User: The target is a HicA family toxin from a type II toxin-antitoxin system: MSEPLRAKSGELTADEILDILREGRRVIVEAEMLGGVHEVSLRHDGTTFYCDTPTTLHKHAEEEEMRNCIVKMGYAKDE
The starting nanobody is: QVQLQESGGGLVQAGGSLRLSCAASGNTDLILEMGWYRQAPGKERELVAGIDLLGVIRYADSVKGRFTISRDNAKNTVYLQMNSLKPEDTAVYYCAVLARLSPRSSRKIIYWGQGTQVTVSS

Backbone model:
């Protein structure tokens, strides 16, 4: 049982997000997209990274794939 | 920078169909989402449809079931197929592209197309 950490896009670095996920804690990102704000749930179950959108679940086996997604989608702070 | 090139507007009878296209060029690796807005005279610009990098699609309630958005990733082109057109669909339609400001930036910007007129006669 762990409470998710809620963050706006750009509040946390990719490294900070990944550190939280590796601890087993979820991160909920408020992402601004066309048509409004979406909540995206990011998590890691010990094996697989997940990007859980309102309509679609995306999986990444490798941490670098997840990092690339987080950075490309603008969830993380500029580094 | 992202450059947008729209095509496809025009005059059509109610019940007819039109297909809009918008091709993006330039720094297309920064694109997060592509879509369409419309604005009728005296009204606010409204989202019609959007499709993002993850394949999530959304539509305005007023066009659900009649309009279909699709994307050709190889061409960085988004399409809006508009079927069963009604006079109330008459508007200037704008391609919109949400993109990151730079490869590592969380800041975002919207690029707008020039707009194309769609007129639906009764």
């Amino acid at each position: 049982m762990s409470e998710p950490l809620r963050a706006k896009s750009g509040e946390l670095t990719a490294d900070e997000i990944l550190d939280i996920l590796r601890e087993g804690r979820r991160v909920i990102v408020e992402a601004e997209m066309l048509g409004g704000v979406h909540e995206v749930s990011l998590r890691h179950d010990g094996t697989t990274f997940y990007c859980d959108t309102p309509t679609t679940l995306h999986k990444h086996a490798e941490e670098e794939e997840m990092r690339n997604c987080i950075v490309k989608m603008g969830y993380a702070k500029d580094e | 920078q992202v450059q947008l090139q729209e095509s496809g507007g025009g005059l059509v009878q109610a019940g007819g169909s039109l297909r809009l296209s918008c091709a993006a060029s330039g720094n297309t690796d920064l694109i997060l989402e592509m879509g369409w807005y419309r604005q009728a005279p005296g009204k606010e610009r409204e989202l019609v449809a959007g499709i993002d990098l993850l394949g999530v699609i959304r539509y305005a309630d007023s066009v659900k079931g009649r309009f279909t958005i699709s994307r050709d990733n190889a061409k960085n082109t988004v399409y809006l197929q508009m079927n069963s057109l009604k006079p109330e669909d008459t508007a200037v339609y704008y391609c919109a592209v949400l993109a990151r400001l730079s490869p590592r930036s969380s800041r975002k910007i919207i690029y707008w197309g020039q707009g194309t007129q769609v007129t639906v006669s009764s």
Where does it sit?

Model: It covers the target's strand and loop around Met33 and Leu34, a patch around His58, and the helix end at Lys72 and Met73, with the following loop out to Asp78. Numbering is sequential along each chain, not an antibody scheme. All structures and binding effects here are computed and would need testing at the bench.

User: What does L54M do in CDR2?

Model: Predicted binding is unchanged, so the parent sequence stays. Like leucine, methionine lies against the target's His58 and Met73 and keeps a backbone hydrogen bond to His58. It also reaches Cys51 and Cys69, to no evident benefit.

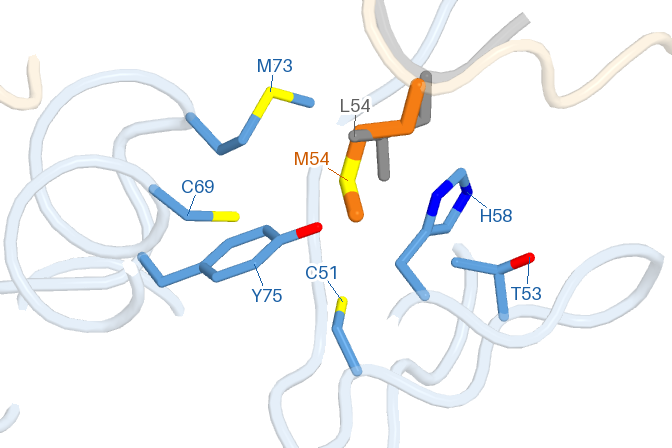
L54M beside target His58, Cys69 and Met73, with the old side chain gray, the new one orange and target residues blue. The close-ups each come from a single predicted structure, whose polar contacts are dashed; the description keeps to bonds found in a majority of the models.

User: And L32N in CDR1 together with R58N in CDR2?

Model: The pair is predicted to improve binding and enters the parent sequence. Asn32 keeps leucine's contact with target Met73 and adds a hydrogen bond to the Lys72 backbone. Position 58 trades target His38 for Met33, while the binder's Lys108 gains a bond to the Met73 backbone. Neither replacement can be credited alone.

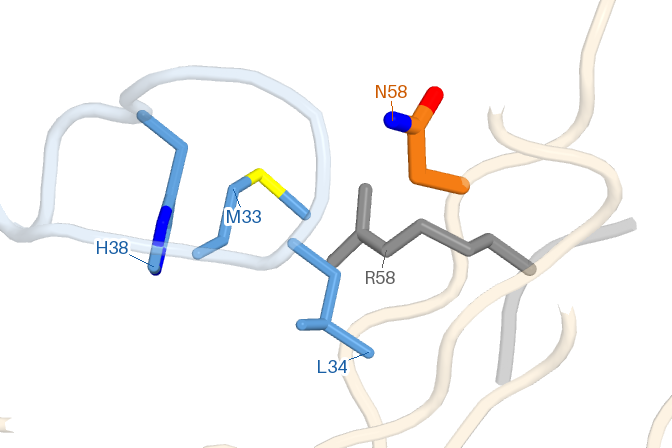
R58N with target Met33, Leu34 and His38.

User: What about R100A in CDR3?

Model: It is neutral in silico and is not kept. Arg100 rests on target Lys72 and bonds to its backbone, whereas alanine makes no lasting contact. A new backbone bond from the binder's Asp29 to Lys72 may compensate.

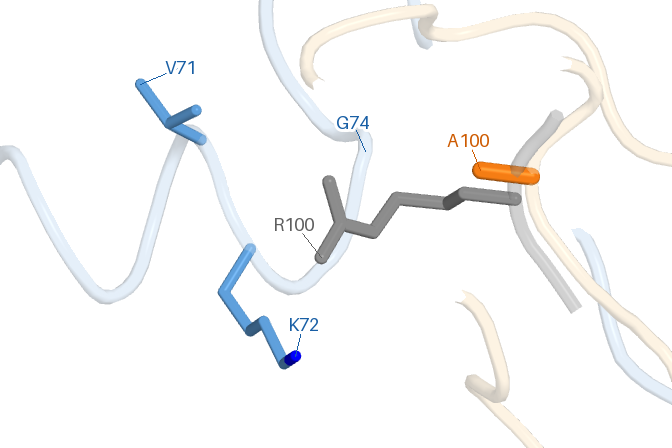
R100A with target Val71, Lys72 and Gly74.

User: How does R104H fare, also in CDR3?

Model: No change is predicted, and Arg104 stays. Arginine only grazes target Asp78 and Glu79, and histidine grazes Asp78, so little seems to be at stake.

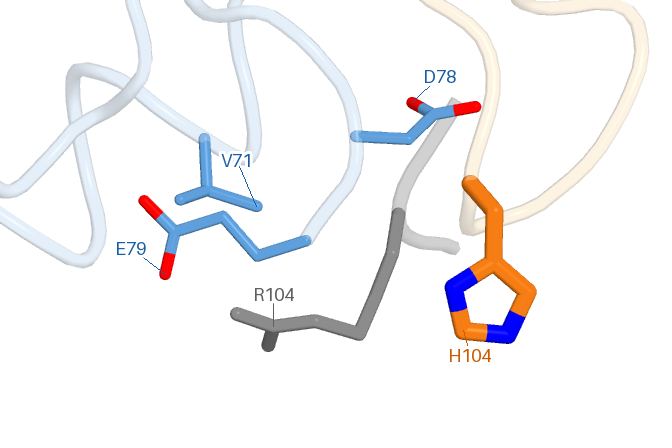
R104H with target Val71, Asp78 and Glu79.

User: And L98M, earlier in that loop?

Model: This design ties with the parent sequence in silico and is set aside. Methionine keeps leucine's contacts with target Met33 and Leu34 and adds Glu32. The binder's Asn32 and Arg100 each lose a contact with Lys72, perhaps cancelling any benefit.

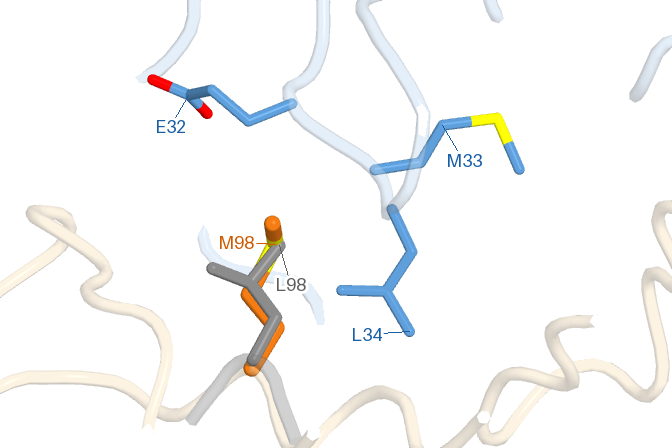
L98M with target Glu32, Met33 and Leu34.

User: What happens with S106Y in CDR3?

Model: It is expected neither to help nor to hurt, so serine stays. Ser106 touches target Gly74 and hydrogen-bonds to Asp78 through both backbone and side chain. Tyrosine gives up those bonds but extends to Ser9 and Gly10, apparently an even trade.

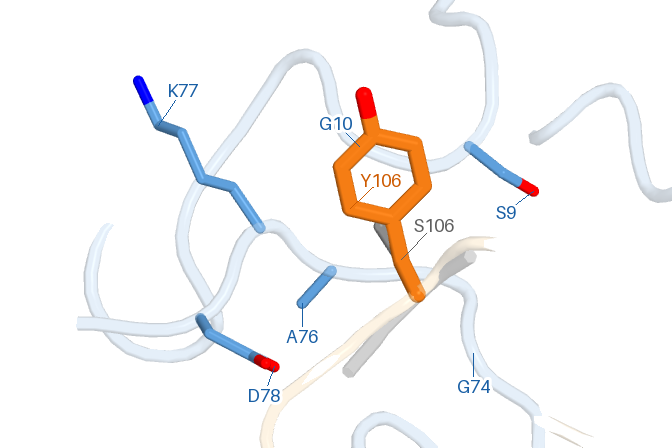
S106Y with target Ser9, Gly10, Gly74 and Asp78.

User: What about L53V in CDR2?

Model: It is predicted to impair binding and is dropped. Leu53 lies against target Lys72 and Met73, which the shorter valine hardly reaches. Leucine's length probably lets it cover the greasy parts of both side chains.

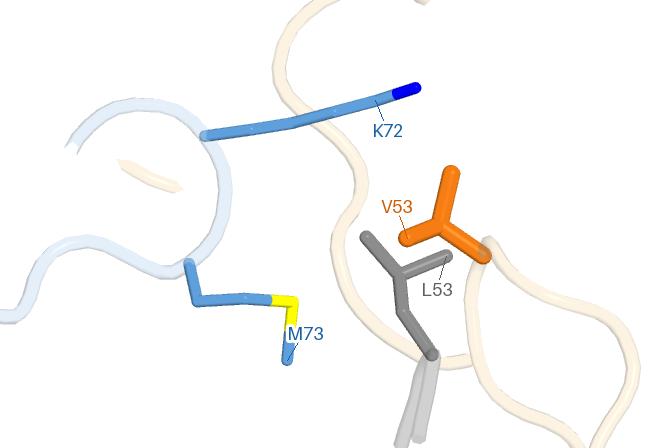
L53V with target Lys72 and Met73.

User: And P103A in CDR3?

Model: Predicted binding holds level, and the parent sequence stands. Proline just brushes target Val71, and alanine has no persistent contact. The ring's stiffness seems dispensable here.

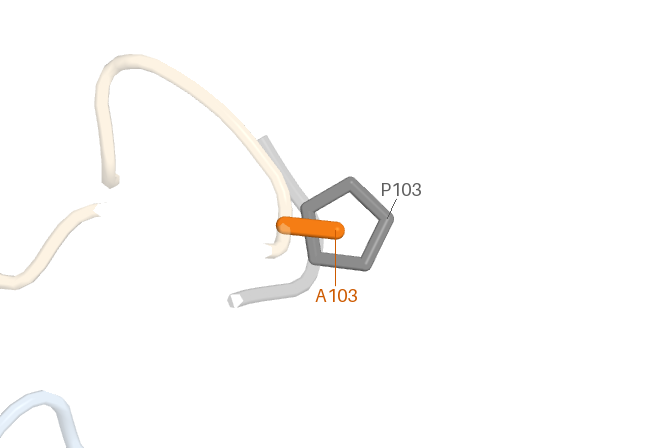
P103A, with no target residue close enough to be drawn.

User: How does I110T do, near the end of CDR3?

Model: It makes no predicted difference and is not adopted. Isoleucine sits against target Leu34, while threonine scarcely meets it. Other binder residues surround Leu34, which may make this contact expendable.

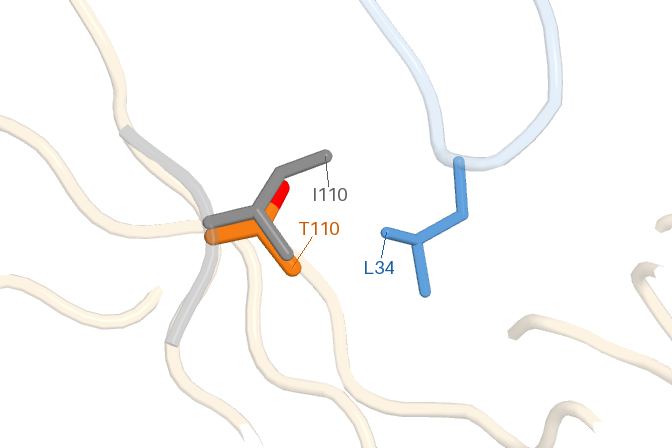
I110T with target Leu34.

User: What about K108L in the same loop?

Model: That is a predicted loss, so lysine stays. Lys108 donates a hydrogen bond to the backbone of target Met73. Leucine's side chain cannot, and it only skims Glu32. The binder's Arg100 also loses its bond to Lys72.

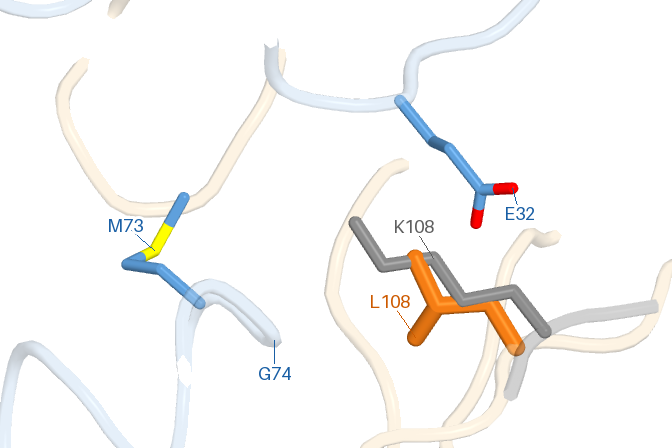
K108L with target Glu32, Met73 and Gly74.

User: And D52S in CDR2?

Model: The design underperforms in silico and is discarded. Aspartate lightly touches target His38 and Met73, and serine lightly touches Met33. Such faint contacts do not explain the result.

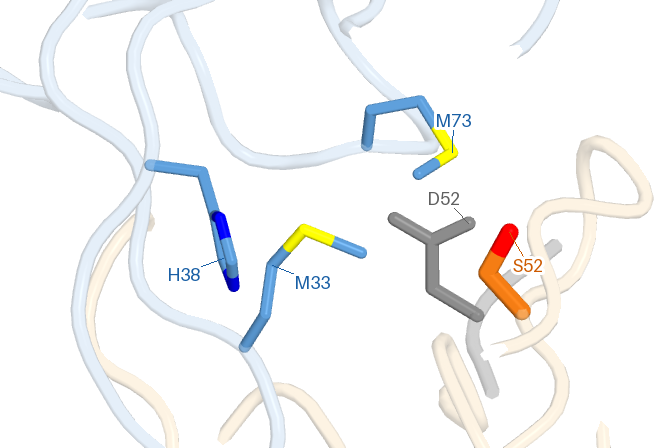
D52S with target Met33, His38 and Met73.

User: What does R100E do?

Model: It brings a large predicted loss and is rejected. Arginine contacts target Lys72, but with glutamate the complex cannot be modelled reliably. Since alanine is tolerated, the likely trouble is the added negative charge, perhaps because the target is acidic overall.

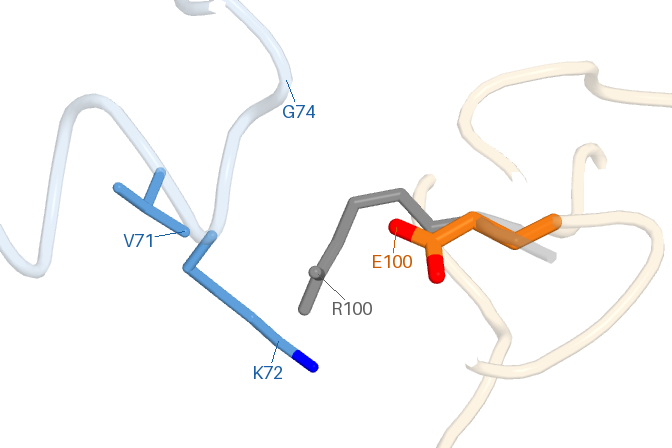
R100E with target Val71, Lys72 and Gly74.

User: How about K108H?

Model: It is expected to hurt, and Lys108 remains. Histidine hydrogen-bonds to target Glu32 in place of the Met73 backbone, while the binder's Ser106 loses its Gly74 contact and a bond to Asp78. Taken with the leucine result, this suggests a preference for lysine's reach or charge.

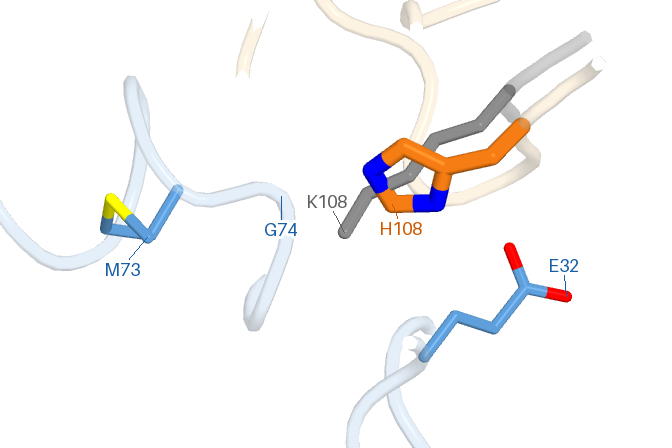
K108H with target Glu32, Met73 and Gly74.

User: And S106R?

Model: It gives a large predicted gain and joins the parent sequence. Arginine keeps serine's Gly74 contact and backbone bond to target Asp78, lies along Ser9, Gly10 and Asp78, and bonds to the Gly74 backbone. Tyrosine also reaches Ser9 and Gly10, so the advantage probably comes from doing so while holding Gly74 and the acidic Asp78. The gain comes even though the binder's Lys108 loses its bond to Met73.

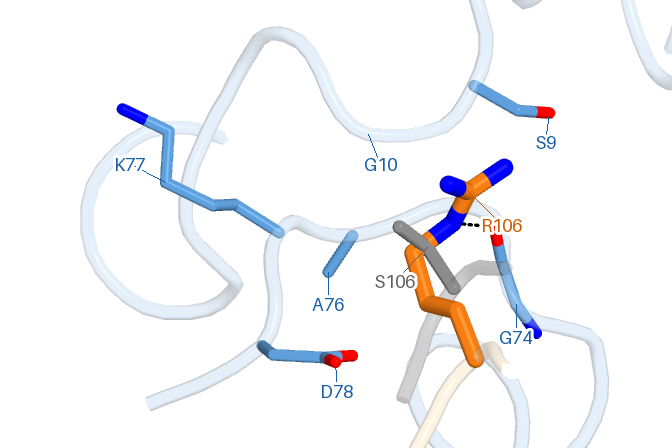
S106R with target Ser9, Gly10, Gly74 and Asp78.

User: What about G50A with D52N, both in CDR2?

Model: Together they are predicted to impair binding severely, and neither is kept. In the parent sequence, Gly50 is at the fringe of target Met33 and Leu34, and Asp52 rests on Met73. The new design has no dependable modelled arrangement. Crowding from the methyl group or loss of the charge could be responsible, but the two cannot be separated.

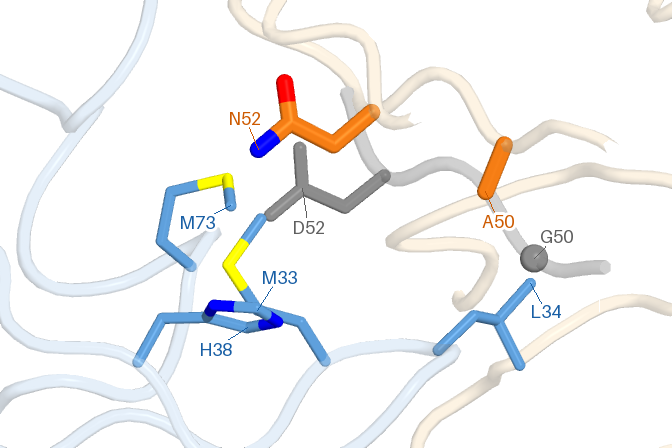
G50A and D52N with target Met33, Leu34, His38 and Met73.

User: How does E33D in CDR1 fare?

Model: It outperforms the parent sequence in silico and is carried forward. Aspartate keeps glutamate's contact with target Met33 and its bond to the Leu34 backbone, and now also nestles against Leu34. The shorter side chain may let the loop sit closer. Elsewhere, the binder's Leu47 meets Gly35 and Arg106 bonds to the Ser9 backbone.

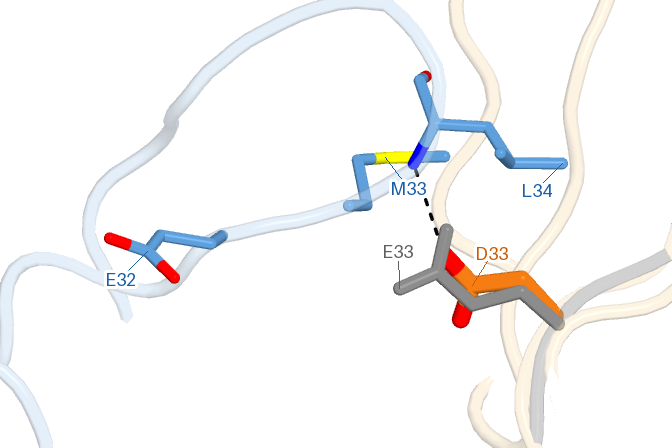
E33D with target Glu32, Met33 and Leu34.

User: And R106T?

Model: It is expected to hurt greatly, so arginine stays. Threonine bonds to target Asp78 and the Ala76 backbone, but loses arginine's contacts with Ser9 and Gly10 and its bonds to the Ser9 and Gly74 backbones. Like serine, it seems too short to bridge the two loops.

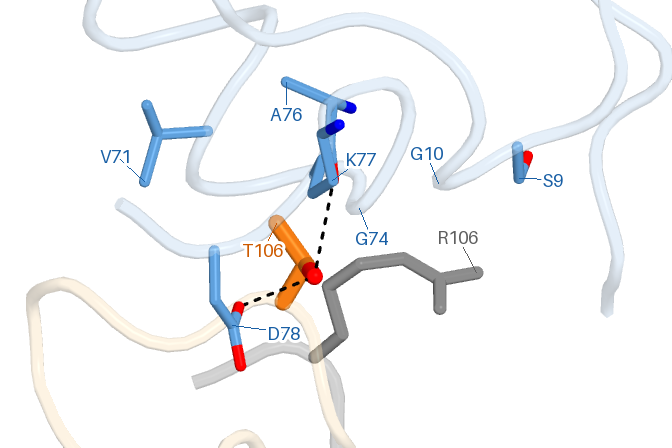
R106T with target Ser9, Gly10, Gly74, Ala76 and Asp78.

User: Which design comes out best overall?

Model: The one carrying L32N, E33D, R58N and S106R, with a large predicted gain over the start and a confidently modelled interface: QVQLQESGGGLVQAGGSLRLSCAASGNTDLINDMGWYRQAPGKERELVAGIDLLGVINYADSVKGRFTISRDNAKNTVYLQMNSLKPEDTAVYYCAVLARLSPRSRRKIIYWGQGTQVTVSS

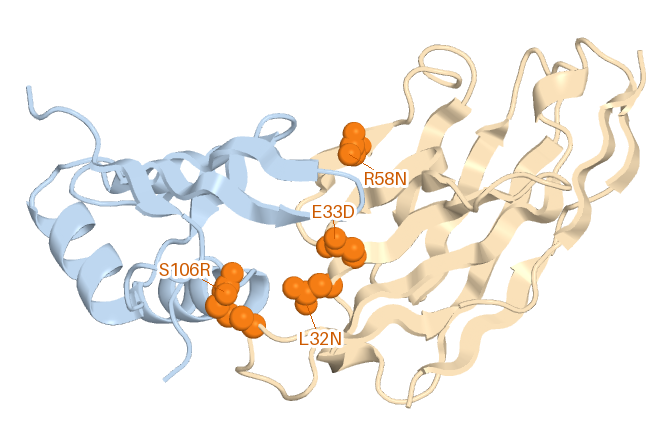
The final complex, with the target pale blue, the binder pale orange and the changed side chains as orange spheres.

User: So what does this target want from a binder?

Model: The predictions favor nonpolar cover for its exposed side chains and hydrogen bonds to its backbone. Arginine at binder position 106 stands out, linking the target's Ser9 loop to Gly74 and Asp78. Around target Lys72 and Met73, they favor leucine at 53 and leucine or methionine at 54. Around target Met33 and Leu34, they favor a short aspartate at 33, alongside the binder's Tyr37, Leu47 and Leu98. Asparagines at 32 and 58, supported only as a pair, bond to the target backbone at Lys72 and at Leu34 and Gly35.

They also favor keeping Asp52 and Lys108, though the reasons are less clear. Positions 103, 104 and 110 tolerate the replacements tried. Going by the predictions, a design should avoid glutamate at 100, shortening at 53 or 106, serine at 52, leucine or histidine at 108, and G50A combined with D52N.